Researcher: A tyrosine in the target's first helix stands out at this site. The target is L-2-amino-thiazoline-4-carboxylic acid hydrolase from Candidatus Bathyarchaeota, possibly just one domain of it.

The target sequence is MSLQSPHEFYNVYRDDPAEAKREAYRIGQRMGLAIMEEEDIEGQGLKDLSEIIECAMRQIYGEHNTIVEDGRVIISNSGFCAIMRAALTHNFSWRWIDEHLAWPCLEGLASIVRCDYELRIPSARCRGDKECIHVFELKKDK

The starting minibinder, 67 residues long, is MSKRDALRAFVLMLRVDSADHRIRKSGIDSEEKLRRLERVAKEMEKIAKETGSEELLEKKLRDFLSE

Predicted structure:
Amino acid sequence: MSLQSPHEFYNVYRDDPAEAKREAYRIGQRMGLAIMEEEDIEGQGLKDLSEIIECAMRQIYGEHNTIVEDGRVIISNSGFCAIMRAALTHNFSWRWIDEHLAWPCLEGLASIVRCDYELRIPSARCRGDKECIHVFELKKDK
Amino acid sequence: MSKRDALRAFVLMLRVDSADHRIRKSGIDSEEKLRRLERVAKEMEKIAKETGSEELLEKKLRDFLSE
């Protein structure tokens, strides 16, 4: 079956969300490795993570603001997002795609830098909030 | 087509849409827009062929060139 439209992706994976997450995670890992190699990034710190995220966001999401503060990488977006455009254009569940594609992809990306970076989503437009905020930090006692 | 190919094709669509937005927002002249679009098309062509998504990529690039 050839993929003729974005609806084919959504229909193929909606009954197998765990596989969608795993494959998105692997895509994130491949992207992170490619960025680290191309940009000659060698460290495992928050600054290195923020640089890799900056590159990845330009490739997939469009607009964002990334800062490193208080032991965290904080990514905010209240503007253009390719996921939002796809969801609205094709009438997909925006939340479903964030949960099974976008967020797992970011986790995969971060795992290449260090396996114990943890992603939290304190604010997401797909859940009805006013802006998207993603936060990475090192996992402690867990 | 595998489930993996379907996901890769969707990511291709997202990457093209993101590039389209950045090029349109940039305020560059028409000649530079065309050059950057051609580079995007070349970068994405391999994935489109591997996933059977050539028609999707072509449609996205036509839409991009029209506005």

Modeller: That tyrosine is the target's Tyr13. Nothing here has been measured: the structures and all effects on binding are computer predictions.

Researcher: What happens on changing the binder's phenylalanine 10 to isoleucine, in helix 1?

Modeller: The starting design has no reliable placement on the target, so Phe10 has no known partners. The mutation is predicted to be damaging. The variant cannot be placed either, leaving no contacts to explain why.

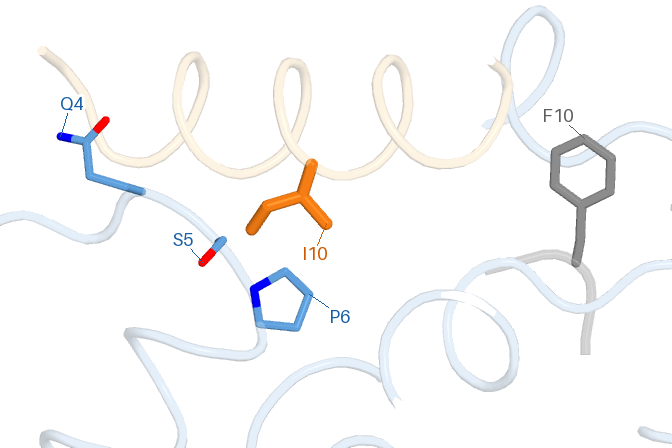
Phenylalanine 10 to isoleucine near target Gln4, Ser5 and Pro6, with the old binder overlaid on the new pose; old side chains are gray, new ones orange and target residues blue. In every panel, a dashed line is a polar contact in that particular model; the text follows the consensus of the predictions, so the two can differ.

Researcher: And aspartate 29 to serine, in a loop of that same unplaced binder?

Modeller: This is predicted to be advantageous, and the variant becomes the working design. It has a defined pose, although Ser29 makes no lasting contact with the target. The effect may be indirect, through the loop's shape or charge.

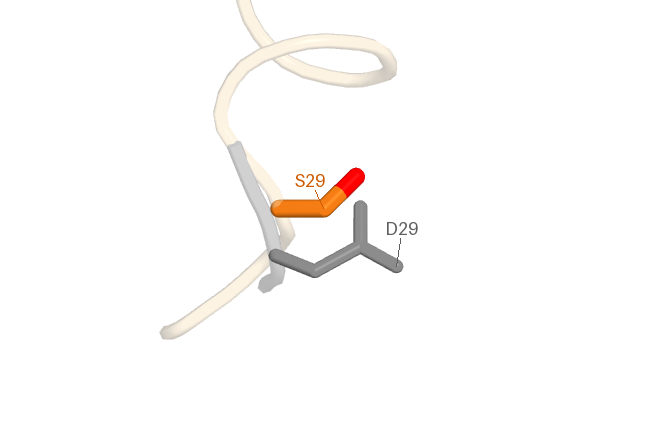
Aspartate 29 to serine, with no target residue near enough to draw.

Researcher: What about lysine 3 to serine, arginine 4 to lysine, arginine 8 to phenylalanine and arginine 15 to glutamine, all in helix 1?

Modeller: Lys3 lies against target Val12 and Tyr13 and forms salt bridges with Asp16 and Glu19. Arg4 pairs with target Glu23, and both make backbone hydrogen bonds to Tyr13. Arg4 and Arg8 sit near the target's like-charged Arg30, while Arg15 hydrogen-bonds to its Gln59. The set is predicted to be severely damaging. The pose becomes uncertain, perhaps because polar anchors disappear, but no single mutation can be blamed.

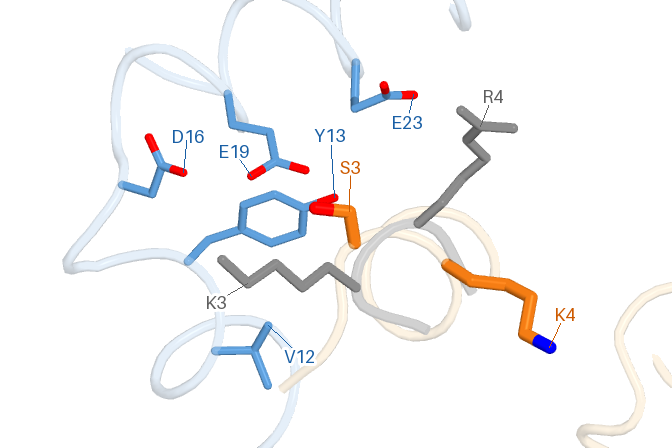
Lysine 3 to serine and arginine 4 to lysine, overlaid on the earlier pose, with target Val12, Tyr13, Asp16, Glu19 and Glu23.

Researcher: How does leucine 56 to glutamate fare, in helix 3?

Modeller: Leu56 only grazes target Gln4. In this background, glutamate is predicted to be damaging, and the binder loses its defined placement. So faint a contact hardly explains that.

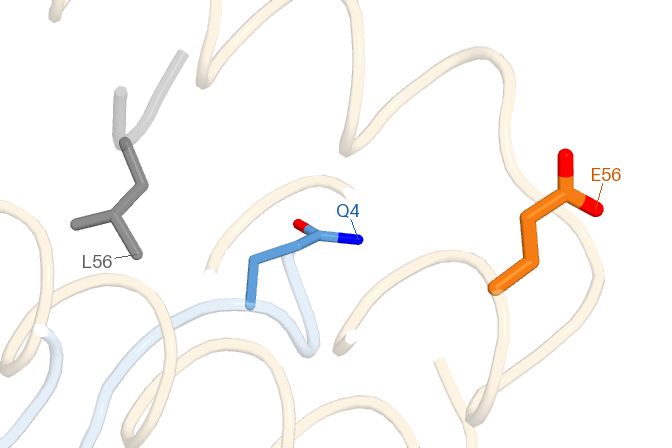
Leucine 56 to glutamate, overlaid on the earlier pose, beside target Gln4.

Researcher: Suppose we combine arginine 4 to glutamate, valine 11 to phenylalanine and aspartate 20 to leucine in helix 1 with leucine 65 to lysine in helix 3.

Modeller: Arg4 sits between target Glu23 and Arg30, Val11 rests on target Ile27, Asp20 pairs with target Arg85, and Leu65 has no steady partner. The combination is predicted to be advantageous, so it is the new working design.

Phe11 reaches target Ala24, Ile27, Ile60, Leu101 and Cys105, a hydrophobic pocket suited to a large ring. Glu4 pairs with Arg30 but approaches the like-charged Glu23. Leu20 and Lys65 make no steady contact, and Arg15 loses its hydrogen bond. Fuller packing is a plausible reason for the gain, though these mutations share the credit.

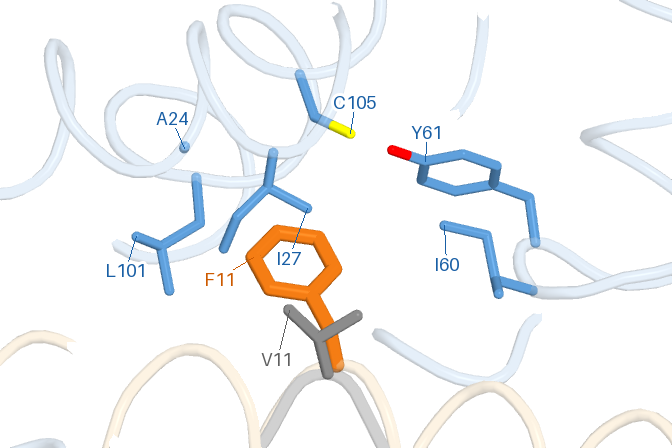
Valine 11 to phenylalanine among target Ala24, Ile27, Ile60, Tyr61, Leu101 and Cys105.

Researcher: Does alanine 41 to lysine matter, in helix 2?

Modeller: Ala41 has no regular contact with the target. Lysine is predicted to be tolerated, with essentially no change. It finds no partner either, and the working design keeps alanine.

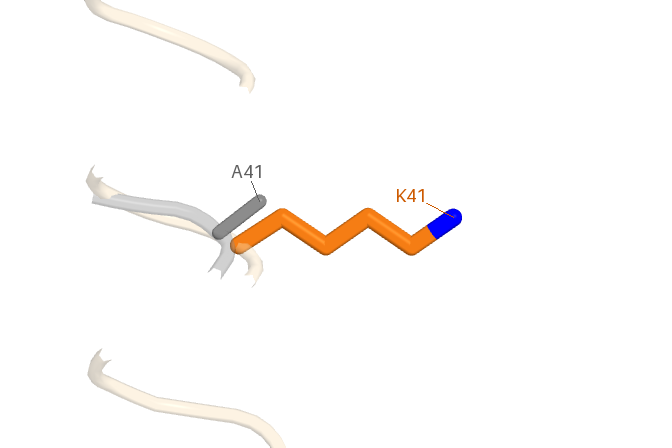
Alanine 41 to lysine, with no target residue close by.

Researcher: Take alanine 6 to leucine, arginine 15 to aspartate and histidine 21 to tryptophan in helix 1, plus glycine 52 to aspartate in a loop.

Modeller: Ala6 touches target Phe9, and Arg15 touches target Gln59. His21 hydrogen-bonds to the target's Glu63 and leans on its Phe80, while Gly52 brushes its first residues. Together the mutations are predicted to be very damaging. No dependable pose remains. Crowding at position 6 or 21 could be responsible, as could reversing the charge at 15.

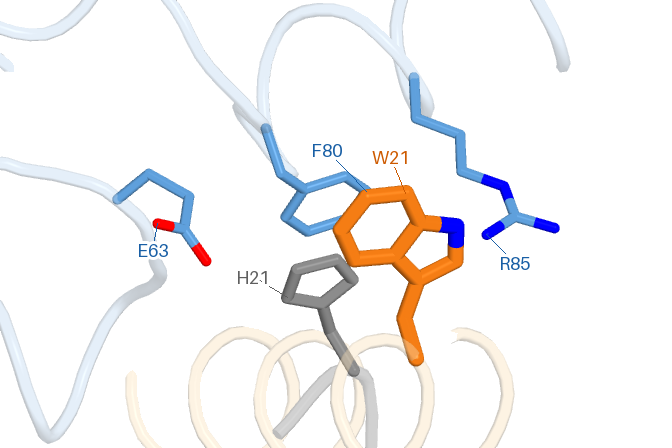
Histidine 21 to tryptophan, with target Glu63, Phe80 and Arg85.

Researcher: What about lysine 3 to phenylalanine alone?

Modeller: Lys3 still lies on target Val12 and Tyr13, with a backbone hydrogen bond to Tyr13 and a salt bridge to Glu19. The swap is predicted to be strongly damaging. Phe3 touches the same residues but loses both polar interactions, and neighboring contacts shift. Lysine probably fits because it offers a hydrocarbon stem for packing and a charged tip for the glutamate.

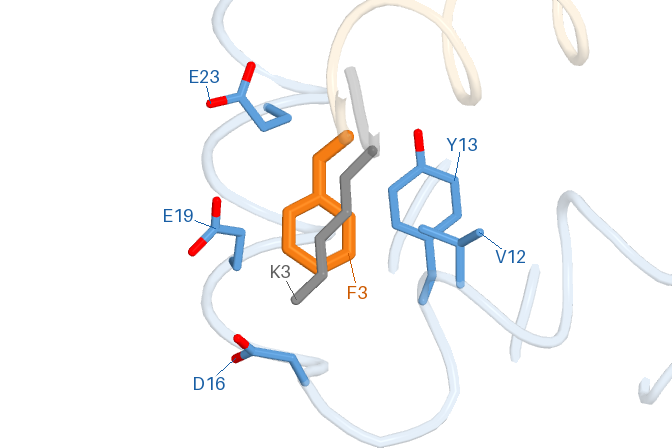
Lysine 3 to phenylalanine, with target Val12, Tyr13, Asp16, Glu19 and Glu23.

Researcher: And glutamate 55 to leucine, in helix 3?

Modeller: Glu55 makes only glancing contact with target Gln4. Leucine is predicted to be tolerated, without any gain, and is not kept. It merely skims target Ser2 and Gln4, probably too lightly for its hydrophobicity to count.

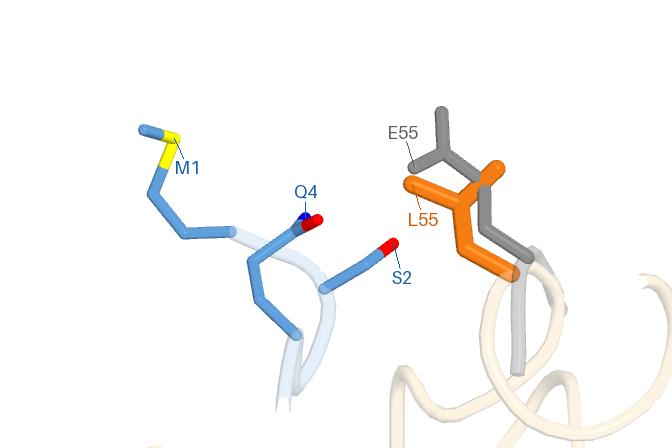
Glutamate 55 to leucine near target Met1, Ser2 and Gln4.

Researcher: How about phenylalanine 10 to leucine?

Modeller: Phe10 now nestles against target Phe9, Ile97 and Leu101. This mutation is predicted to be highly damaging. Leu10 touches target Pro6 and Phe9 but misses Ile97 and Leu101, and the binder's Leu7 also loses Leu101. The ring seems to supply a reach that smaller aliphatic side chains lack, which would fit the isoleucine result too.

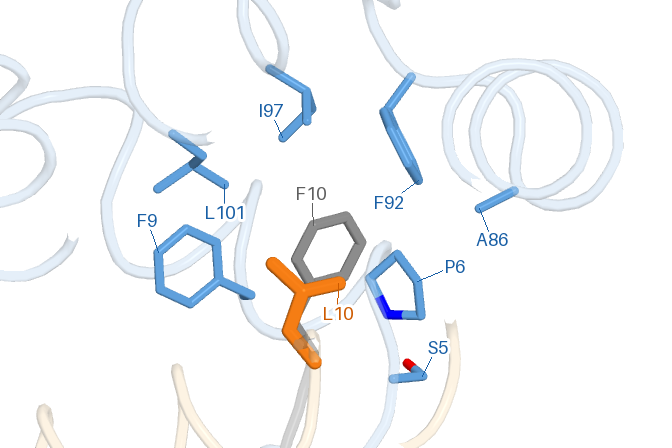
Phenylalanine 10 to leucine, with target Ser5, Pro6, Phe9, Ala86, Phe92, Ile97 and Leu101.

Researcher: What if we revert glutamate 4 to arginine?

Modeller: Glu4 pairs with target Arg30 while sitting near target Glu23. The reversal is predicted to be tolerated, making little difference, so Glu4 stays. Arg4 loses the salt bridge and faces Arg30's like charge, while the binder's Leu7 picks up target Phe9. With both charges nearby on the target, this position seems to prefer neither.

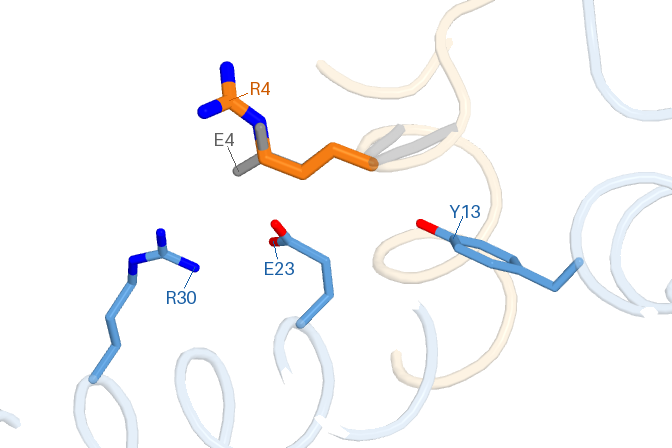
Glutamate 4 to arginine, with target Tyr13, Glu23 and Arg30.

Researcher: Consider glutamate 4 to serine, phenylalanine 11 to valine and methionine 13 to leucine, with lysine 33 to arginine in helix 2.

Modeller: Glu4 has its salt bridge to target Arg30, Phe11 occupies the hydrophobic pocket, and Met13 and Lys33 lack steady partners. Overall the variant is predicted to be tolerated, level with the working design, which stays as it is.

Val11 retains only target Ile27, and Arg33 finds no partner. However, Ser4 makes a backbone hydrogen bond to target Tyr13, Leu13 meets target Pro6, and the binder's Leu7 and Phe10 extend their packing. These gains may offset the smaller side chain, so Phe11 does not look indispensable.

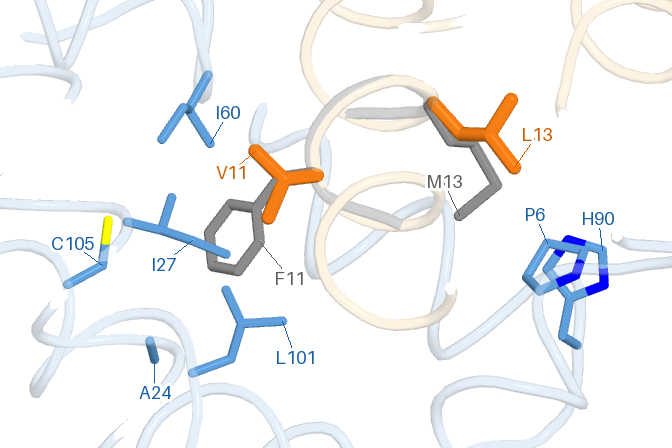
Phenylalanine 11 to valine and methionine 13 to leucine, with target Pro6, Ala24, Ile27, Ile60, His90, Leu101 and Cys105.

Researcher: What of leucine 7 to arginine, aspartate 17 to isoleucine and serine 18 to histidine in helix 1, with glutamate 55 to isoleucine?

Modeller: Leu7 is tucked against target Tyr13, Glu23, Ile27 and Leu101. The others touch the target lightly: Asp17 at Phe80, Ser18 around Gln59 to Gly62, Phe80 and Ala82, and Glu55 at Gln4. This group is predicted to be heavily damaging, and the binder can no longer be placed reliably. A charge in Leu7's largely hydrophobic surroundings is one suspect and crowding at position 18 another, but neither is isolated.

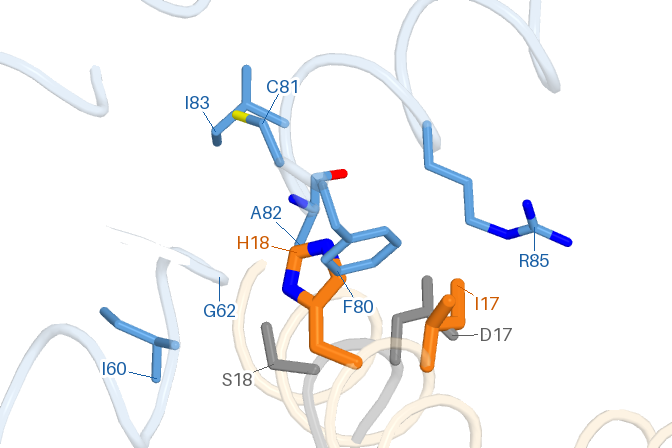
Serine 18 to histidine and aspartate 17 to isoleucine, overlaid on the earlier pose, with target Ile60, Gly62, Phe80 to Ile83 and Arg85.

Researcher: And alanine 6 to asparagine by itself?

Modeller: Ala6 sits against the ring of target Phe9. Asparagine is predicted to be very damaging, leaving the pose unresolved. It is larger, polar and less suited to helices. Since the variant carrying leucine here also fared badly, limited room is a reasonable guess.

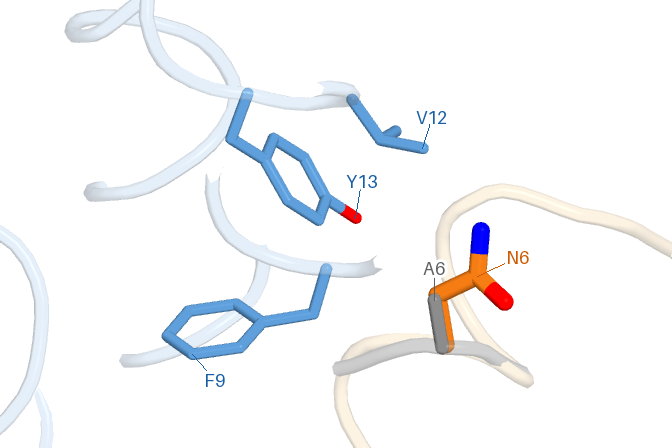
Alanine 6 to asparagine, overlaid on the earlier pose, with target Phe9, Val12 and Tyr13.

Researcher: What does glutamate 55 to methionine do?

Modeller: Glu55 just brushes target Gln4. Like leucine, methionine is predicted to be tolerated, and it is not adopted. Met55 grazes the same residue, and new packing by the binder's Leu7 and Arg8 brings no clear benefit.

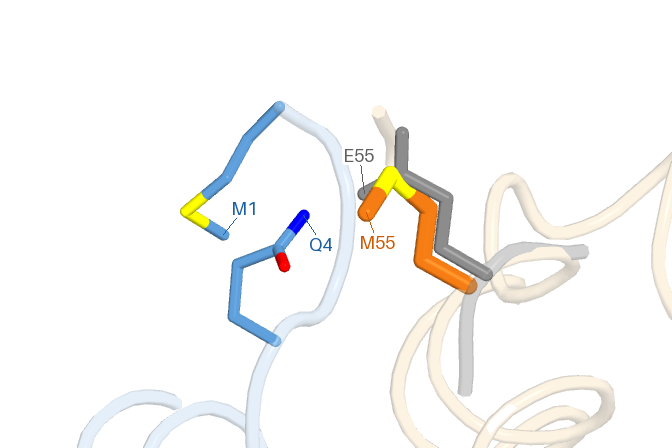
Glutamate 55 to methionine near target Met1 and Gln4.

Researcher: And serine 53 to alanine, also in helix 3?

Modeller: Ser53 has no stable partner on the target. Losing its hydroxyl is predicted to be tolerated, with no real change, so serine stays. Ala53 likewise remains outside the interface.

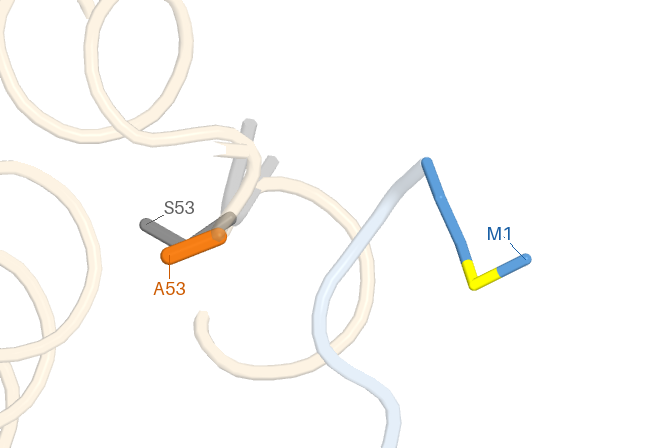
Serine 53 to alanine, with target Met1.

Researcher: What does leucine 56 to glutamate do in the present working design?

Modeller: Here Leu56 skims target Leu3. This time the mutation is predicted to be strongly advantageous, and it joins the working design. Glu56 only grazes target Pro6 and His7, but the binder's Met1 now hydrogen-bonds to target Ser2 and Leu3 and rests on Ser5. Meanwhile Lys3 loses its hydrogen bond to target Tyr13, Glu4 its salt bridge, and Ala6 its contact with target Phe9.

The benefit may come from the two chains' N-terminal ends settling together. The same mutation was damaging earlier, so its predicted effect depends on the background.

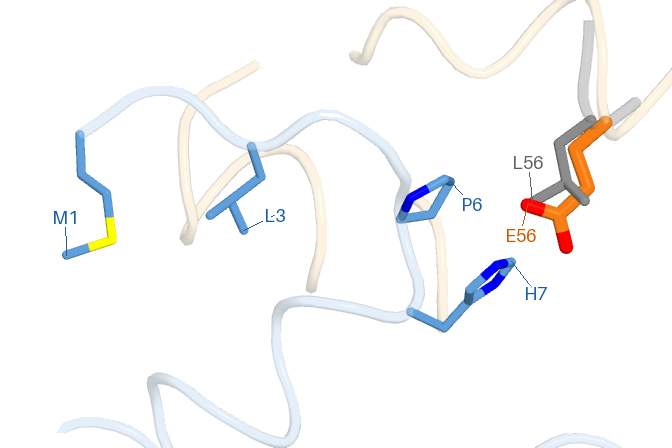
Leucine 56 to glutamate, with target Met1, Leu3, Pro6 and His7.

Researcher: Which design comes out best?

Modeller: That one, which is predicted to be far better than the start and has a confidently modelled interface. It carries Glu4, Phe11, Leu20, Ser29, Glu56 and Lys65.

Its sequence is MSKEDALRAFFLMLRVDSALHRIRKSGISSEEKLRRLERVAKEMEKIAKETGSEEELEKKLRDFKSE

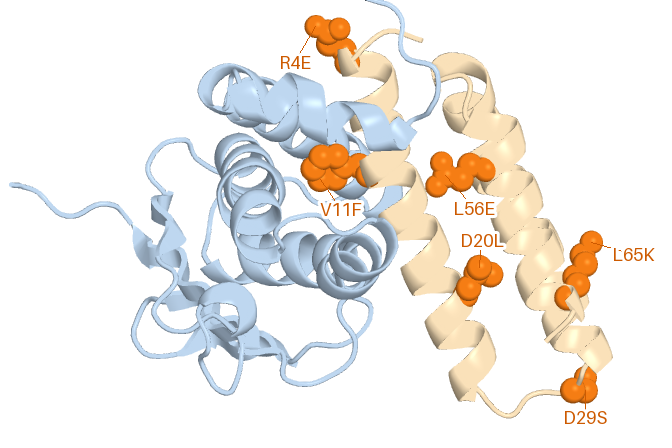
The final complex, with the target pale blue, the binder pale orange and side chains that differ from the start as orange spheres.

Researcher: So what does this target want from a binder?

Modeller: The predictions favor one helix laying hydrophobic side chains along the target. Leu7 meets target Phe9, Tyr13, Ile27 and Leu101, and an aromatic ring at position 10 reaches Phe9, Ala86, Phe92, Ile97 and Leu101. Phe11 fills the neighboring pocket, though valine can serve alongside other changes. Leu14, never varied, covers target Ala82 and Ile83.

Around that core, they favor lysine at position 3 for target Glu19, and a small residue at 6, now against target Pro6. Met1 holds the target's N-terminus. At the helix's other end, Arg15, Ser18 and Arg22 hydrogen-bond to the target's Arg58 to Ile60 stretch, while His21 and Lys25 engage its Glu63, although none of these was changed alone.

The predictions argue against shrinking Phe10, removing Lys3's charge, enlarging Ala6 and, less certainly, putting a charge at position 7. Positions 4, 41, 53 and 55 look permissive, while 29 and 56 can matter despite little direct contact.